Q: The target is an MmcQ/YjbR family DNA-binding protein from Actinomycetes.

Target sequence: MAEGSRRARAEDVQELVLQMPHVSVWPGRPDRPIYQVGGKSFVFYRNPRPDAVDPQTGERYADVIVFWVPSEAAKQALLQDEASPFFTTPHFDGHLSVLLRETQIGELTLAELTEAVQEAWLSRASPTRAAAWLRTHTTGAGGHPGERLNRSAQDRESADGHDGHHRDTLSPSDPGAAALARRPR

Starting binder: MTAKELRREIRKFLREMRREISALISKGVSSSVISSVASLYLRRLERYLKYMPKLEARERRRRRLRQ

Structure prediction before any mutation:
């Protein structure tokens, strides 16, 4: 049986993330890691926040994982897929991300989780690093012995990295999201 | 998002895929690597194609409700 068709598990996230090159863990949040490539976050464990709550109890979700996505189209395609456990909240309107509850991670196969991690990494990696990775990429997503974790001390993002002035400080290098958020014509 | 915007994004995505696959071929990477990269792109395309009819249906419904 191919390993990629098994159900994803919570521990797979760390394993998959650390298989990507040039990944560092922001040191300020050991219990809710922020994973970065070149100092840019691409997958992180979110602190409980008021926009993401159980609608019956009002309790804030404590198990939300945030994945960056490459475009608004990629975001909406994932969110509109009824088979997908990915979701969003109004707090993330205009941000290129989707959210996943750890308790729902088994609704993904390992292959699907692997793709989400790889696409998140590719969306934040420099073009040079992305091209280098693609030249050696195989579907056997976790089998490269000798892959080394690289450190980056350059960019630090808190566990609440999307709640501060994130939108106001975002690079204009992502105009597709900005175009969708512009005033009506 | 509109169906027109998604069609534009699909066209942009397909140009990117073509450029990347062509670059890999020109560098002489193995067919296994090319297949893996192609699979990555095709899965995202599948998600776009599943989304398109839902978006078109929503736009048709909105036009009828405005009449």

A: All structures and outcomes here are computed predictions, with no binding measurements behind them.

Q: What does R47Q do in the binder's second helix?

A: It scores far below the starting design. R47 lies against target L78 and forms salt bridges with target E115 and E119, whereas the glutamine variant cannot be placed reliably. This acidic patch probably needs the positive charge.

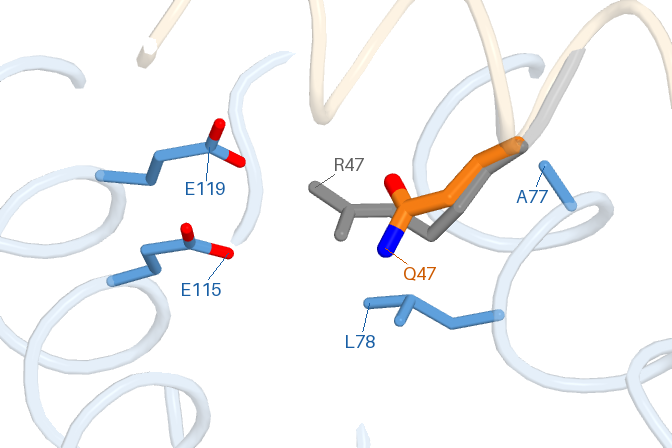
R47Q overlaid on the earlier pose, with the old side chain gray, the new one orange, and target A77, L78, E115 and E119 blue. The close-ups each come from a single predicted structure, whose polar contacts are dashed; the text counts only contacts that most of the models share.

Q: And V37A, in the same helix?

A: It outperforms the start in silico and is carried forward. Valine rests on target L134, which alanine only grazes. Binder E20 also eases off L134, while binder S36 gains a hydrogen bond to target T139. The smaller side chain may let the helix settle better against that loop.

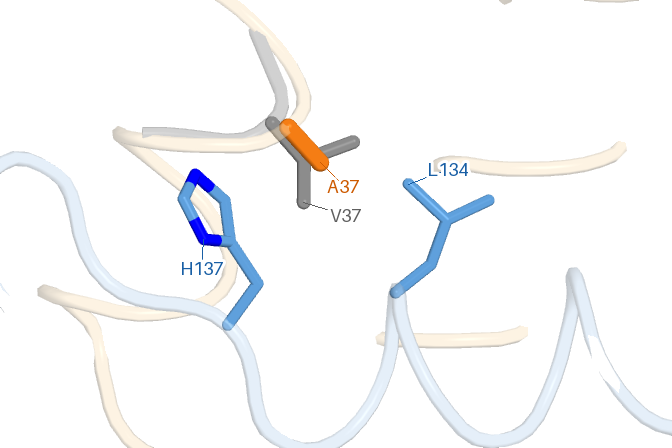
V37A beside target L134 and H137.

Q: How does L40F fare, a turn further along?

A: The calculation strongly disfavors it against the best design so far. Leucine contacts target E119; phenylalanine also reaches target L122 and R148. But the binder shifts, and its S36 loses contact with target H137 and a hydrogen bond to the T139 backbone. The ring's bulk seems to disturb the fit nearby.

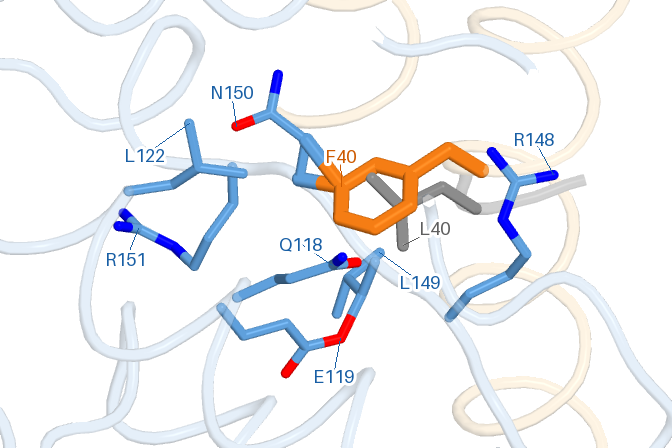
L40F with target Q118, E119, L122 and R148.

Q: What about Y41N with Y51V, both in the second helix?

A: Together they are expected to hurt badly. Position 41 loses its faint touch on target L134, and position 51 keeps target A77 and Q80 but loses Q76. The binder moves: its E9 meets target E72, while its M1 and L24 leave target A73 and R135, respectively. Neither substitution can be blamed alone.

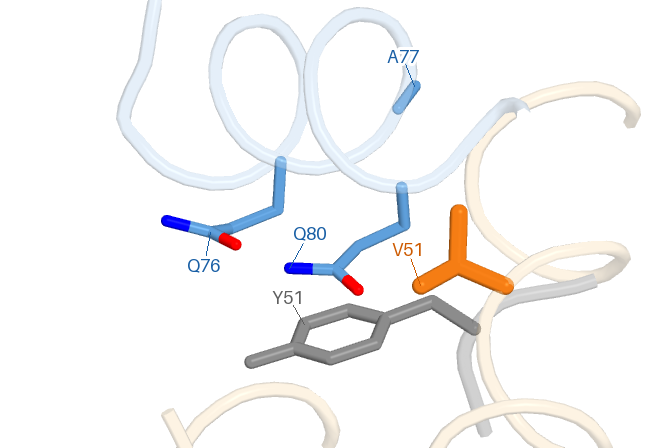
Y51V with target Q76, A77 and Q80.

Q: What happens with V33T, earlier in that helix?

A: It scores about level with the best design so far, so valine stays. Threonine is similar in size and branching, and leans on target R135 just as valine does.

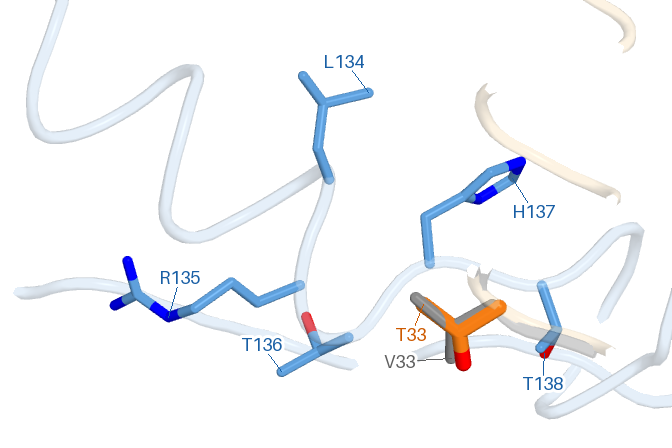
V33T near target L134, R135 and T136, with the old binder overlaid on the new pose.

Q: And Y48S in the second helix?

A: This variant underperforms severely in silico. Tyrosine covers target A73, A74 and A77, and with serine no dependable pose emerges. That patch of small alanines plausibly needs a broad side chain lying across it.

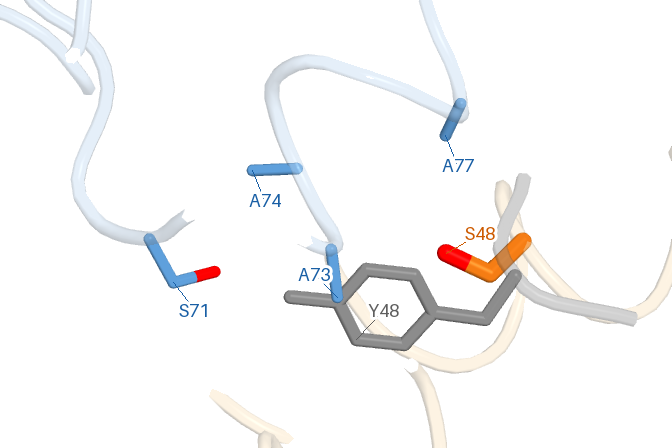
Y48S with target S71, A73, A74 and A77.

Q: Suppose L24V, in the first helix, accompanies L40F?

A: The pair scores below the best design so far. V24 keeps target R135 and adds L134, while F40 keeps target E119 and adds Q118 and L122. Binder Y41 settles onto L134, and binder K27's charge is no longer close to R135. L24V appears to soften the cost of L40F, but the added contacts bring no net benefit.

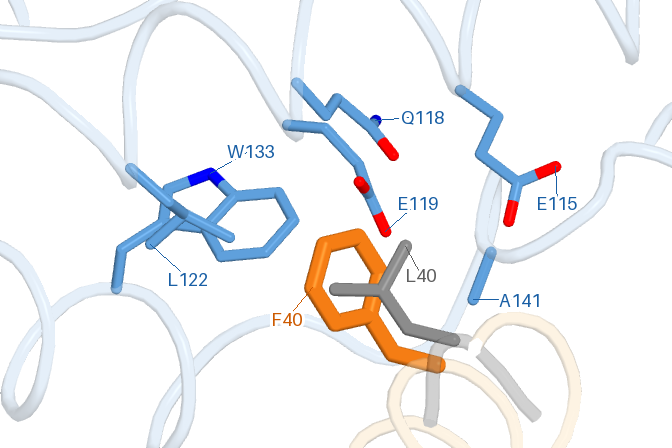
L40F with target E115, Q118, E119 and L122.

Q: How do S36A and R43H do together in the second helix?

A: They are heavily disfavored by the calculation, which finds no convincing placement. Alanine lacks the hydroxyl of S36, a residue that sits along target H137 to T139 and hydrogen-bonds to T139. Histidine, shorter and mostly neutral, is unlikely to keep R43's salt bridge with target E115. Either loss could be responsible.

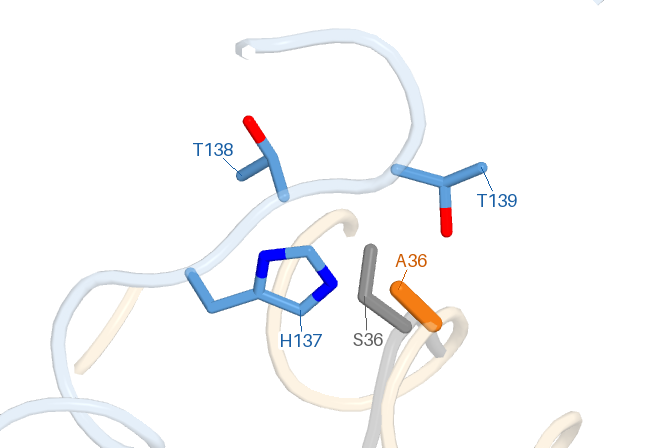
S36A overlaid on the earlier pose, beside target H137, T138 and T139.

Q: What does Y48H do?

A: It scores far below the best design so far. As with serine, the binder's position becomes uncertain. A ring alone is apparently insufficient: histidine may be too small or too polar to replace tyrosine over target A73, A74 and A77.

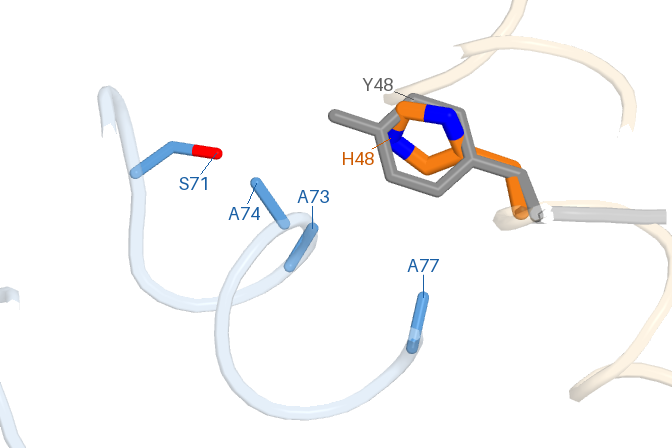
Y48H overlaid on the earlier pose, beside target A73, A74 and A77.

Q: And R44G with Y51I, in the same helix?

A: The combination is expected to hurt greatly, and yields no trustworthy pose. Glycine removes a side chain that touches target P70 and pairs with target E119, and it may loosen the helix. Isoleucine replaces the ring lying on target Q76, A77 and Q80. Their effects cannot be separated here.

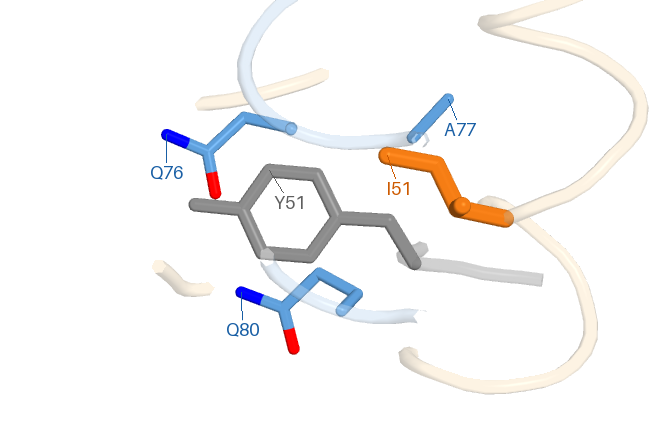
Y51I with target Q76, A77 and Q80.

Q: What comes of E5Q in the first helix?

A: The calculation is essentially indifferent, and E5 stays. Neither side chain makes lasting contact with the target, which probably explains why losing the charge matters little.

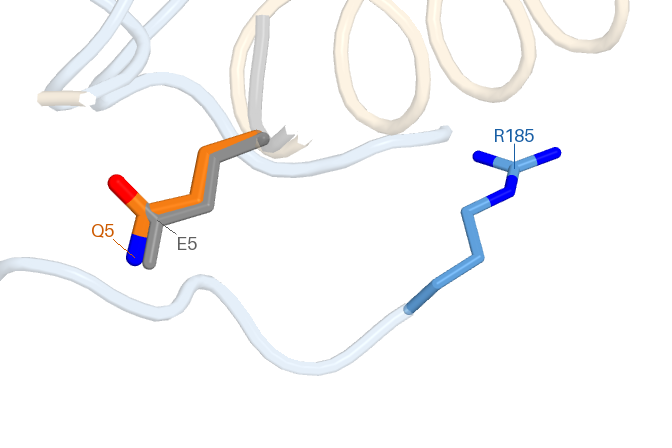
E5Q with target R185.

Q: How about M1Q, in the loop that begins the binder?

A: It underperforms by a wide margin in silico. Methionine rests on target A73, whereas glutamine only brushes target E72, A73 and Q76, and the binder shifts. A nonpolar contact here may help hold it in place.

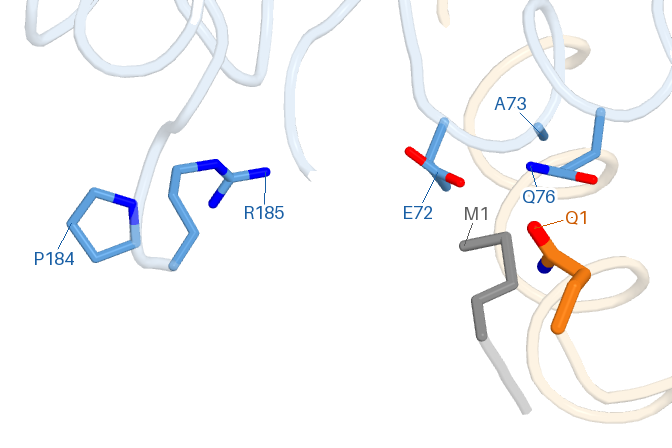
M1Q with target E72, A73 and Q76.

Q: Back in the second helix, what does V33N do?

A: It scores about the same as the best design so far and is not kept. Asparagine retains valine's contact with target R135, hydrogen-bonds to its backbone and reaches target T136. Meanwhile the pose changes and binder K27 comes off R135, so gains and losses may cancel.

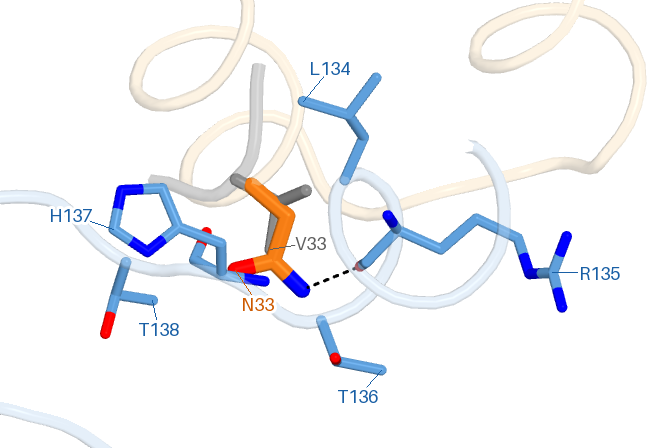
V33N with target L134, R135 and T136.

Q: And K27H in the first helix?

A: The calculation favors it, and it joins V37A in the best design so far. Lysine lies against target R135, bringing positive charges close together. Mostly neutral histidine keeps the contact, probably without the repulsion.

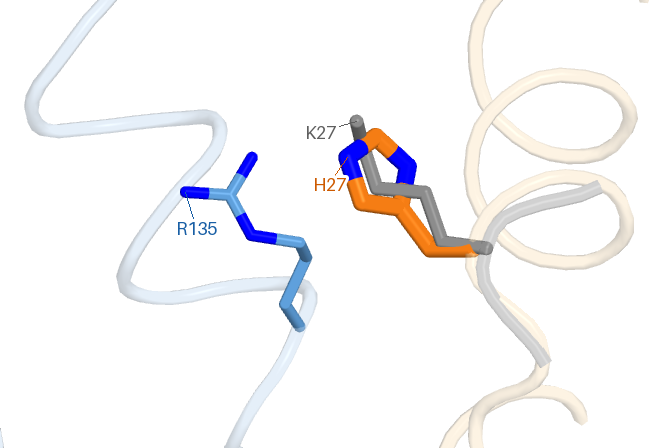
K27H beside target R135.

Q: What about E9P in the first helix with L40K in the second?

A: That variant scores far lower, with no reliable pose. Beforehand, E9 contacts target A73 and L40 contacts target E119. Proline may disrupt the helix, and lysine may fit poorly despite the nearby acids, but neither substitution is tested alone.

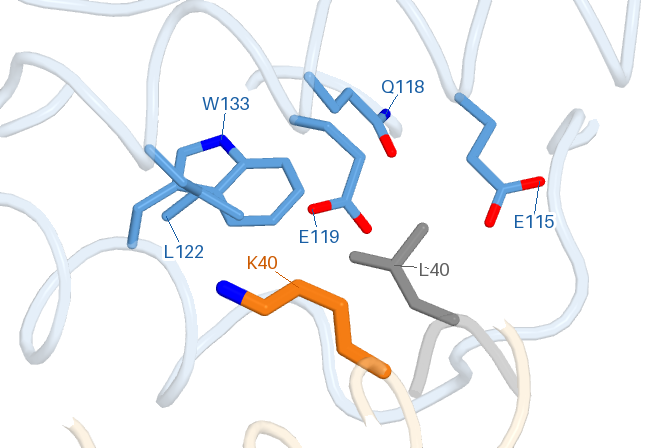
L40K with target E115, Q118, E119 and L122.

Q: How do E20V and A23D fare together in the first helix?

A: They outperform the best design so far in silico, and both are kept. V20 sits against target L134, which glutamate only skims. D23 forms a salt bridge with target R135, where alanine has no stable contact. Each suits its partner chemically, though their separate contributions are unknown.

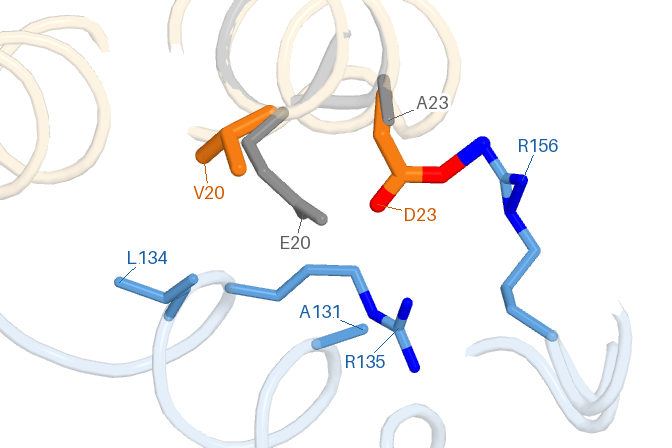
E20V and A23D near target A131, L134 and R135, with the old binder overlaid on the new pose.

Q: Which design is best overall?

A: The one carrying E20V, A23D, K27H and V37A. It scores far above the start, and its interface is predicted with confidence.

Final binder: MTAKELRREIRKFLREMRRVISDLISHGVSSSVISSAASLYLRRLERYLKYMPKLEARERRRRRLRQ

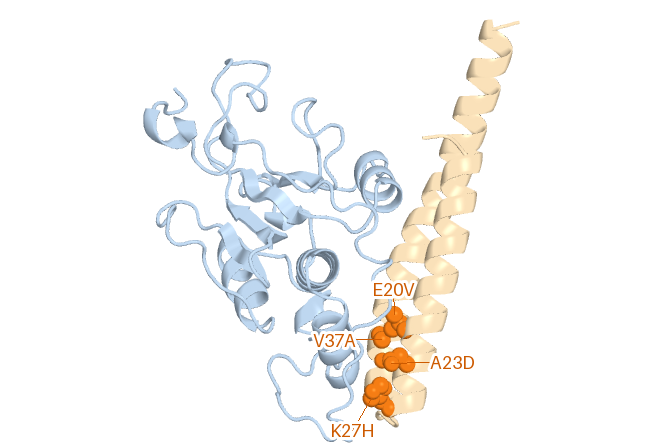
The whole final complex, with the target pale blue, the binder pale orange, and the side chains changed by E20V, A23D, K27H and V37A as orange spheres.

Q: What does this target want from a binder?

A: The predictions favor a second helix that presents R43, R44 and R47 to target E115 and E119, lays Y48 and Y51 over the target helix from A73 to Q80, and offers S36 for hydrogen bonding to target T139. The evidence is clearest for R47 and Y48, since the others change only in pairs. Methionine is also preferred to glutamine at binder position 1, beside target A73.

Around target L134 and R135, the favored binder has a small residue at 37, histidine in place of lysine at 27, and a nonpolar residue at 20 together with an acid at 23. Binder positions 5 and 33 tolerate the polar substitutions tried.

The predictions argue against neutralizing R47, shrinking Y48 or putting bulky phenylalanine at binder position 40. Added contacts alone are not expected to help, particularly when they displace the ones already there.